Minibinder variants against a DUF1499 domain-containing protein

The target was a DUF1499 domain-containing protein from Gammaproteobacteria.

Target sequence: MPLLKLAGPRPKSLGVDDGQLARCPRAPKCVSSQATSRRHAIAPLPMRGSVQASMQRLVDLLLEWPEAELITEQPGYLHAEFTTSLLGFVDDVEFAPAPNENVIHVRSCSRLGYSDLGTNRSRVESIRDAYINTD

Starting binder sequence: MREWFGRNLAEIVDILRELGVPETEILQFIDLATELFNQAAEEDGGSTNPEGPAMRRFLRQFLRLRRIVRRKLRRARRQ

Backbone model:
Amino acid sequence: MPLLKLAGPRPKSLGVDDGQLARCPRAPKCVSSQATSRRHAIAPLPMRGSVQASMQRLVDLLLEWPEAELITEQPGYLHAEFTTSLLGFVDDVEFAPAPNENVIHVRSCSRLGYSDLGTNRSRVESIRDAYINTD
Amino acid sequence: MREWFGRNLAEIVDILRELGVPETEILQFIDLATELFNQAAEEDGGSTNPEGPAMRRFLRQFLRLRRIVRRKLRRARRQ
Repeated sequence: MPLLKLAGPRPKSLGVDDGQLARCPRAPKCVSSQATSRRHAIAPLPMRGSVQASMQRLVDLLLEWPEAELITEQPGYLHAEFTTSLLGFVDDVEFAPAPNENVIHVRSCSRLGYSDLGTNRSRVESIRDAYINTD
Repeated sequence: MREWFGRNLAEIVDILRELGVPETEILQFIDLATELFNQAAEEDGGSTNPEGPAMRRFLRQFLRLRRIVRRKLRRARRQ
């Protein structure tokens, strides 16, 4: 049990619309593979097999990730909440496949605060590394 | 109010450290609390008057949090 629960409400902007994840807010607390600014841009994940197989790899990975709780699982969209152990801060991580681009787009954004101190970028890179090495 | 806020933030941080909260989470907490204090002052026209409506709402939540962490520390020390 965390000591506190500094989660904030689940944003209504989460989701995917015509292949687009939500834009990052201006503050340095969000990364997106669909963003173009250096502050927010990050590489997408590569496909590993079919779209379905790739998304299943992510689902399986997230289900085993200690801080993660899978909130939404759909063929074209995943949303997981990543919660810190003692103060209960929540970051929302979202994935959407883009078959025409042969990638999975990702967005990782903190709910509260101004700066994530690089946490969202580090998390996405850790997920990429683990995802690439699934098997 | 800024000096008062700073002293009380430092107390809360010290309590969180004693309770074993990782430094990364503590830094996130400091960032959030500072942002909310500054936002309240901005909403109240740049004033930190504790009777300003946004500052009053912030202080209510901030003091509630201080009370919670003080209680948790007392419980931890009894064990």

Every structure and binding effect described here was predicted by computation, not measured.

1. The E25S+E35M candidate's predicted binding fell short of the baseline, the starting design. In the binder's second helix, E25 had hydrogen-bonded to target T84 and S85 and to the backbone of L86 and L87. Binder E35 had rested against target G113 and Y114 and bonded to the Y114 backbone. Serine was probably too short to reach the partners of E25, but the candidate could not be placed reliably on the target, and the effects of the two replacements were not separated.

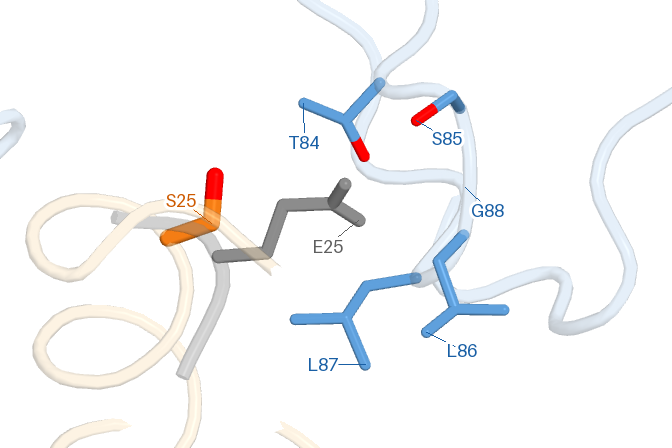
E25S beside target residues T84 to G88, with the old side chain in gray, the new one in orange and the target's residues in blue. Only one of the repeated predictions is pictured each time, with dashes for its possible hydrogen bonds; the description keeps to bonds found in a majority of the models.

2. In the I26M+Q28T candidate, the modelled interaction with the target was weakened. Both positions lay in helix 2, where I26 had only grazed target L87 and Q28 had leaned on target F89. No dependable binding mode emerged. A short, branched threonine may have lost the reach to F89 and suited the helix less well, although the methionine could also have contributed.

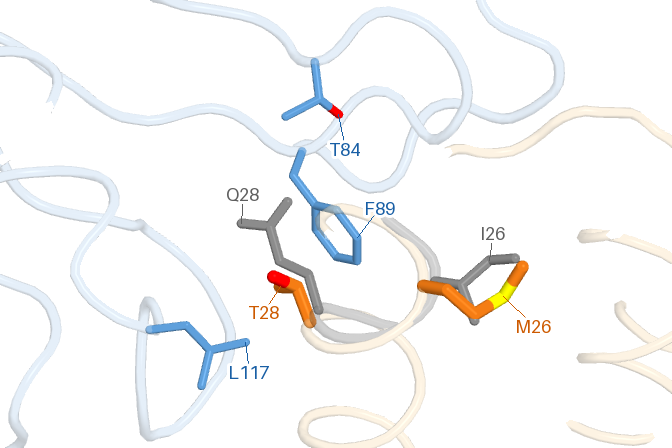
I26M+Q28T, shown with target T84, F89 and L117.

3. Put simply, I26V was predicted to leave the binder sticking about as tightly as before. Trimming this helix 2 side chain removed its marginal touch on target L87, and valine made no lasting contact of its own. That touch apparently mattered little, and the baseline kept I26.

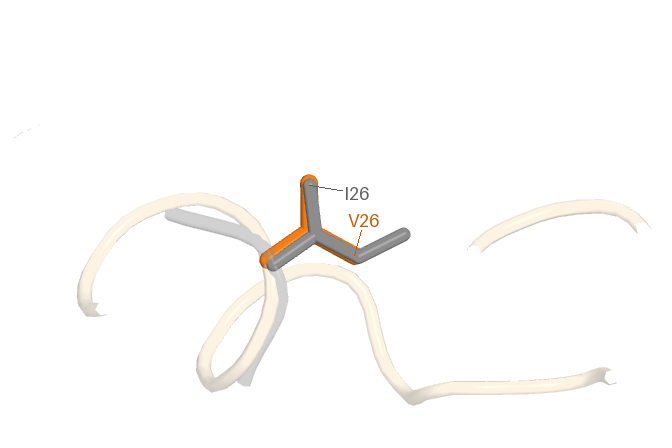
I26V on the binder, with no target residue near enough to be drawn.

4. When L32T went into the binder, predicted affinity fell. From helix 2, L32 had nestled against target F89 and L112, a hydrophobic pairing of a strand residue and a loop residue. The threonine candidate had no trustworthy placement, but as a single replacement it tied the loss to this position. A smaller, more polar side chain probably covered that surface poorly.

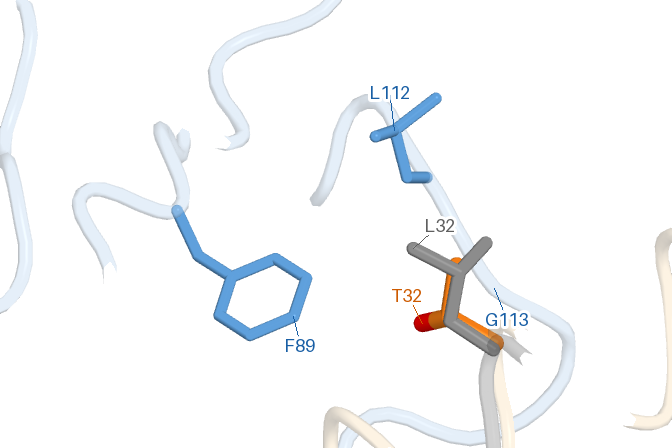
L32T next to target F89, L112 and G113.

5. The L27F+K72L candidate was expected to be about as able to bind as the baseline. In helix 2, F27 lay against target L117 as leucine had. In helix 3, K72 had touched target L3 and hydrogen-bonded to its backbone, whereas L72 only brushed target L3 and L4. Both positions seemed tolerant, unless opposite effects cancelled, and neither replacement was kept.

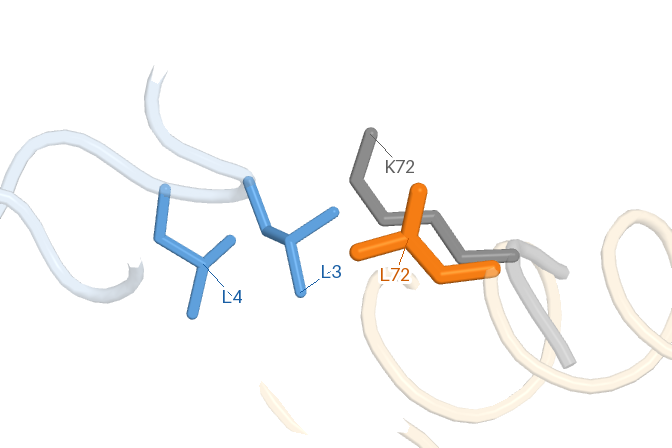
K72L near target L3 and L4.

6. In computed binding, I68K+V69K underperformed the baseline. These neighbors in helix 3 had each made only glancing contact with target L4, and the candidate gave no reliable complex, so the contacts explained little. Two more positive charges in an already basic helix, near a hydrophobic part of the target, may have disturbed either the binder's fold or its approach.

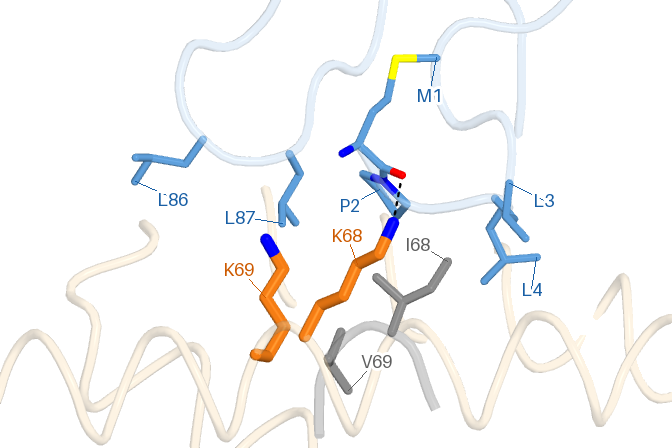
I68K+V69K, shown with target residues M1 to L4, L86 and L87.

7. With E25F+K72W, the predicted interaction was weakened. Phenylalanine could not supply the side-chain hydrogen bonds that binder E25 had made along target T84 to L87, and tryptophan replaced the lysine that had bonded to the backbone of target L3. The new contacts were uncertain because no arrangement was convincing. Since candidate 5 had tolerated losing K72, position 25 was the likelier cause.

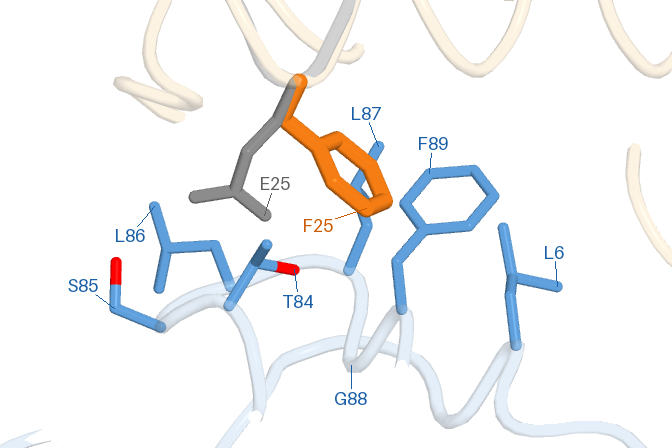
E25F laid onto the earlier design's pose, with target L6 and T84 to F89.

8. Q28R+Q61R made the binder stick far more tightly in the prediction. Binder Q28 had simply rested on target F89. R28 kept that contact, reached target L117, formed a salt bridge with D91 and hydrogen-bonded to S110. These gains apparently outweighed the like charge of target R123 nearby and the loss of the bond from binder K72 to the target L3 backbone. Position 61, in helix 3, had no stable target contact before or after, so R28 was the more plausible source, though it was not introduced alone. Both replacements entered the baseline.

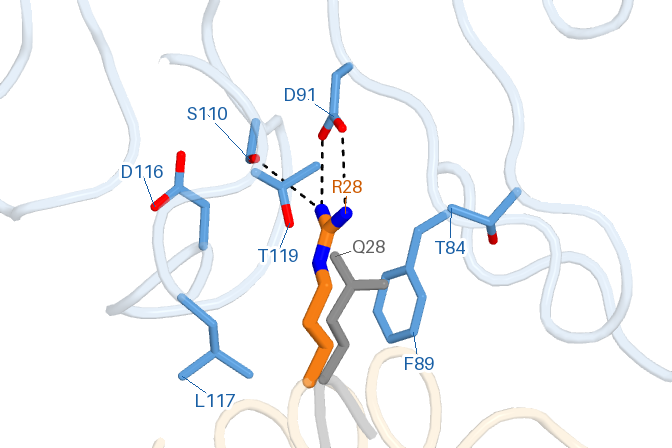
Q28R among target residues including F89, D91, S110 and L117.

9. When L19E+R28K was put into that baseline, predicted affinity fell steeply. L19, in helix 1, had made a hydrophobic contact with target L3, for which a carboxylate was a poor match. Lysine kept the charge at binder position 28 but lacked the reach and the broad guanidinium group with which arginine had engaged target D91 and S110 together. Either change could have hurt, and there was no credible bound structure to show which.

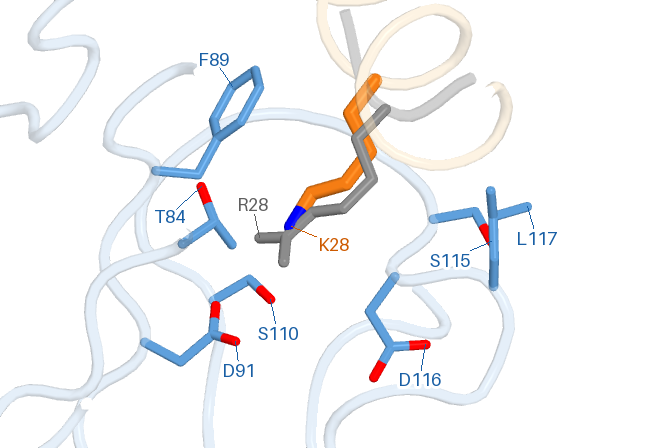
R28K, shown with target residues including F89, D91 and S110.

10. The E25Q+L65Q candidate was predicted to be less able to bind. Binder Q25 kept hydrogen bonds to target T84 and the L87 backbone but lost those to S85 and the L86 backbone. In helix 3, Q65 only skimmed target L4, where leucine had sat firmly. Binder I68 gained contact with that L4, but binder P22 left target L86, and binder L32 left target F89 and G113. An amide seemed an incomplete stand-in for the carboxylate, although L65Q may have shared in the loss.

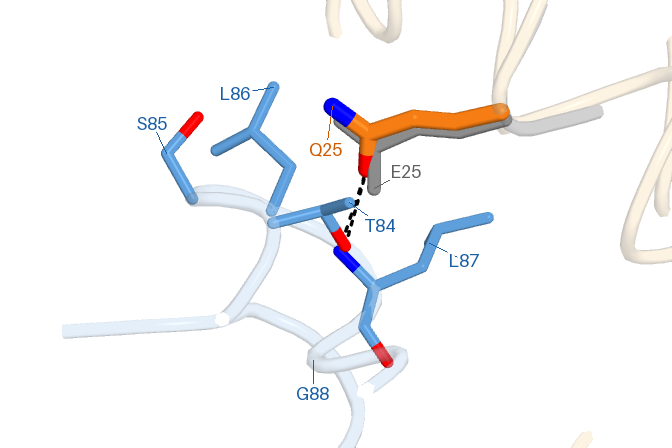
E25Q beside target T84, S85, L86, L87 and G88.

11. The E35H candidate's predicted binding outperformed the baseline. Histidine stayed against target G113 and Y114 while giving up glutamate's hydrogen bond to the Y114 backbone, so no added contact accounted for the gain. A ring may have suited the tyrosine better, or removing a negative charge a turn from binder D31 may have helped. E35H was carried forward.

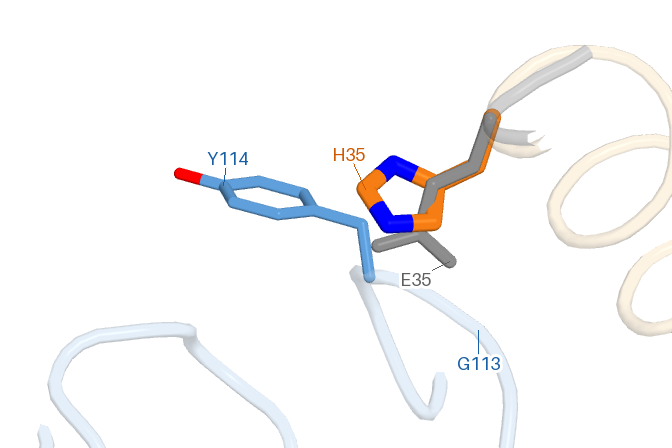
E35H next to target G113 and Y114.

12. In the L16F+T24I candidate, the computed interaction was strengthened. In helix 1, L16 had touched target L87, and the larger F16 spanned both L87 and L4. In helix 2, T24 had lacked a consistent partner, while I24 settled against target L117. Binder H35 lost its contact with target G113. Each replacement plausibly buried more hydrophobic surface, so neither could be credited alone, and both joined the baseline.

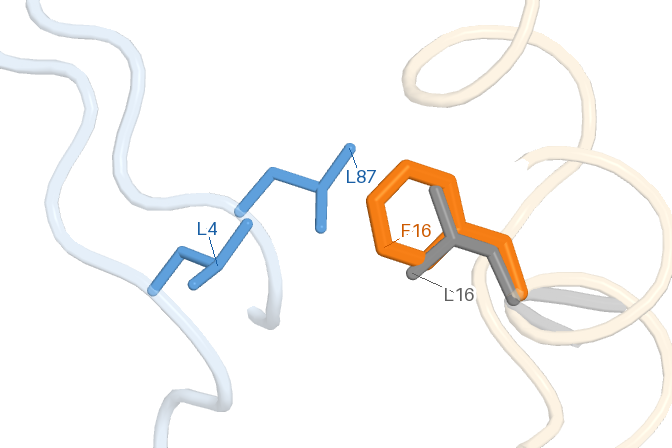
L16F, shown with target L4 and L87.

13. In short, E25I was predicted to make the binder stick far less tightly. Binder E25 had been hydrogen-bonding to target T84 and S85 and to the backbone from S85 to L87. Isoleucine lay against target T84, L87 and F89 but made none of those bonds, and binder P22 lost touch with target L86. This single replacement suggested that the loop, despite its leucines, needed a polar partner for its backbone.

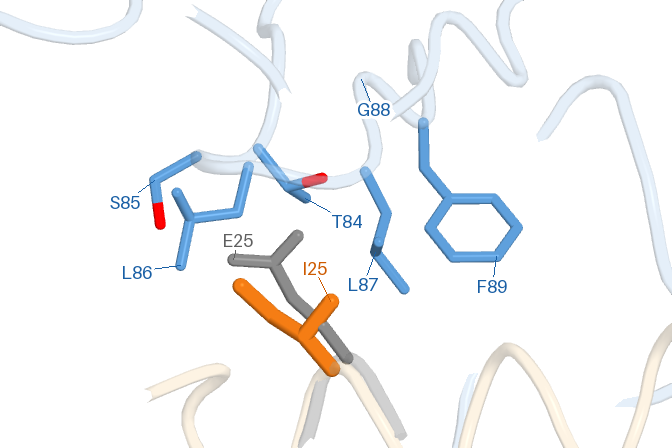
E25I beside target residues T84 to F89.

14. With R28M in the binder, modelled affinity dropped. Methionine still covered target F89 and also touched T119, but the salt bridge to target D91 and the hydrogen bond to S110 were gone. Relief from the like charge of target R123 evidently did not compensate, which suggested that arginine's charged tip mattered beyond the packing of its stem.

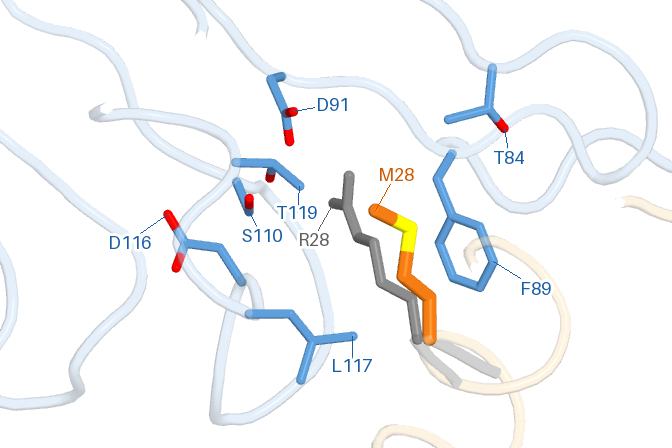
R28M among target residues including F89, D91, S110 and T119.

15. H35F was expected to leave the binder about as able to bind as before. Phenylalanine rested on target Y114 just as histidine had, so histidine's polar atoms appeared unnecessary. The result fitted both readings of candidate 11, since phenylalanine also offered a ring without a negative charge. The baseline retained H35.

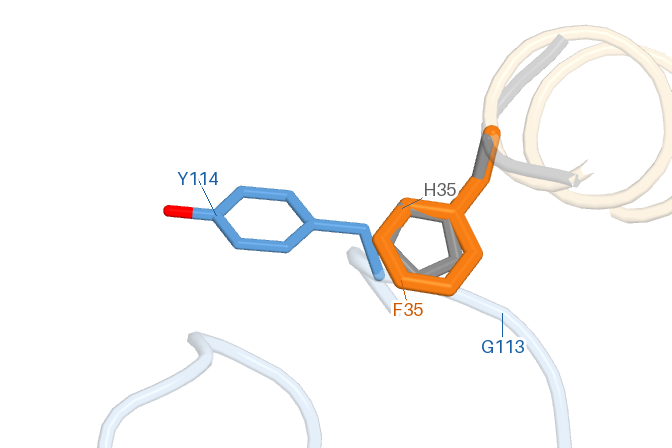
H35F next to target G113 and Y114.

16. The I68T candidate's computed binding paralleled the baseline. Isoleucine and threonine alike scarcely reached target L4 from helix 3, so there was probably little to lose. This fringe position accepted a small polar residue, which left open whether K68 or K69 had been the difficulty in candidate 6. I68T was not kept.

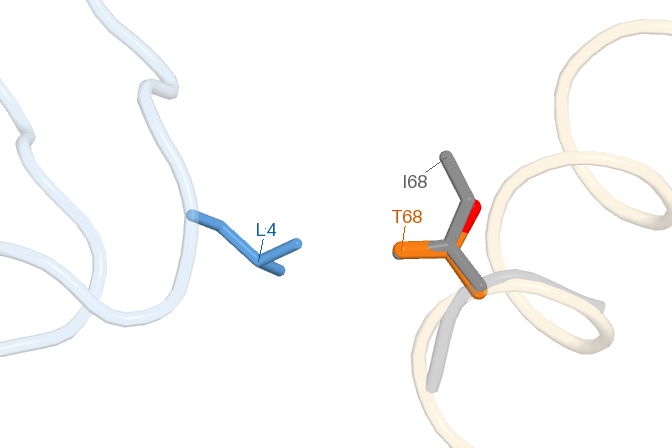
I68T near target L4.

17. In the L19K candidate, the predicted interaction was weakened. Lysine still lay against target L3, and binder F29 even gained contact with target F89, so lost contacts did not explain the result. A charge beside the hydrophobic target L3 may have been costly, a reading also consistent with the decline of candidate 9, which carried L19E.

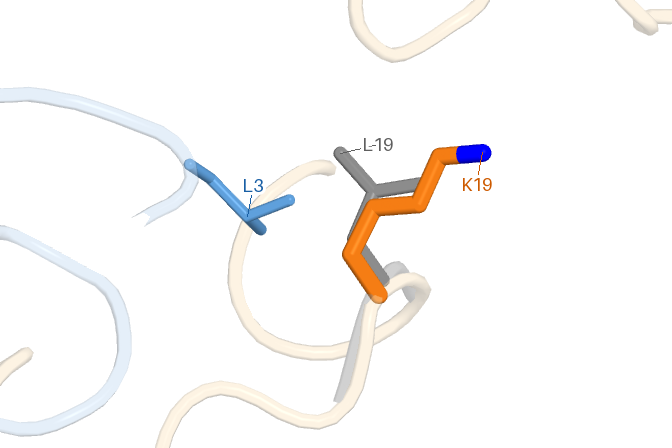
L19K beside target L3.

18. K72F left the binder sticking about as tightly as before, according to the prediction. In this baseline, binder K72 again hydrogen-bonded to the backbone of target L3. Phenylalanine gave up that bond while staying in contact with L3, suggesting that the bond was worth little. The baseline was unchanged.

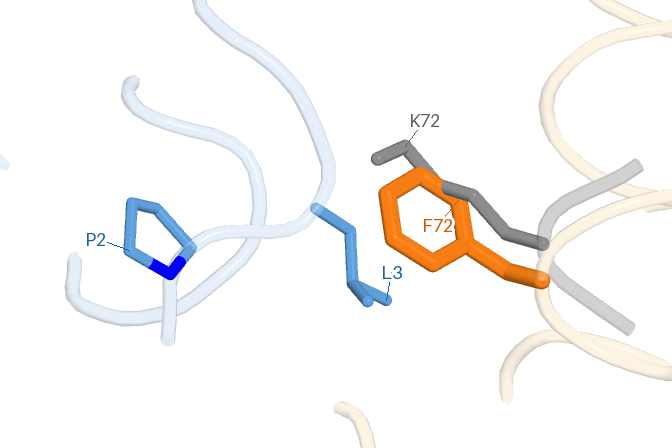
K72F, shown with target P2 and L3.

19. When K72L was introduced alone, predicted affinity held. Leucine traded lysine's packing and backbone bond at target L3 for faint contact with target L3 and L4, while binder H35 regained target G113. Together with candidates 5 and 18, this implied that position 72 carried little of the interface. The replacement was not adopted.

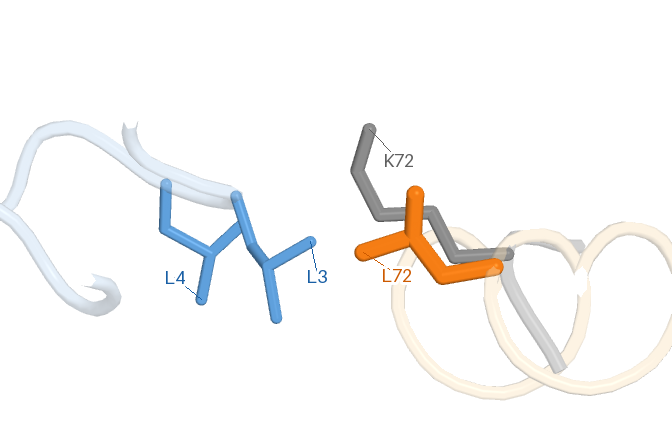
K72L beside target L3 and L4.

The best design overall was candidate 12, which carried L16F+T24I+Q28R+E35H+Q61R relative to the start. It was predicted to bind far better than the starting design, and its interface was modelled with confidence.

Final binder sequence: MREWFGRNLAEIVDIFRELGVPEIEILRFIDLATHLFNQAAEEDGGSTNPEGPAMRRFLRRFLRLRRIVRRKLRRARRQ

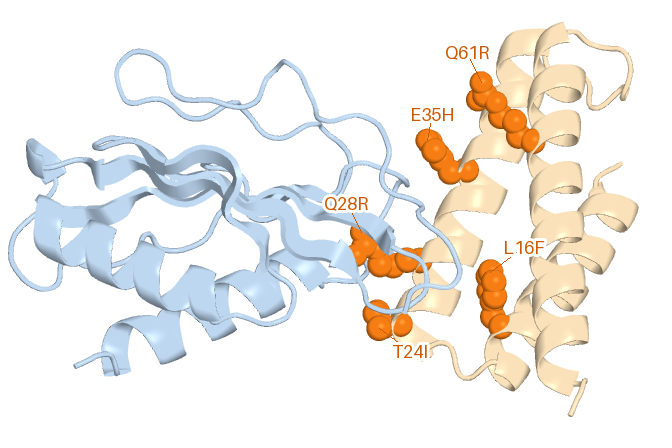
The whole final complex, with the target in pale blue, the binder in pale orange and the side chains that differ from the start as orange spheres.

The predictions favored two polar anchors on binder helix 2. One was glutamate at position 25, hydrogen-bonding along target T84 to L87; every candidate with serine, phenylalanine, glutamine or isoleucine there fared worse, although only isoleucine was tried alone. The other was arginine at position 28, lying across target F89 to reach D91 and S110, a role that methionine did not fill.

Around those anchors, the predictions favored hydrophobic or aromatic side chains: leucine at binder position 32 against target F89 and L112, leucine at 19 against target L3, and histidine or phenylalanine at 35 against target Y114. Binder F16 and I24 were favored as a pair, the former covering target L4 and L87 and the latter target L117. Binder D31 bonded to the backbone of target Y114 and S115, and binder V21 and P22 lay on target L86, but these positions were never varied.

Binder positions 26, 27, 68 and 72 accepted some replacements without predicted benefit, and R61 had no evident role at the interface. The predictions argued against removing either anchor's polar group, putting a small polar residue at 32, placing a charge at 19, or introducing lysines at 68 and 69 together.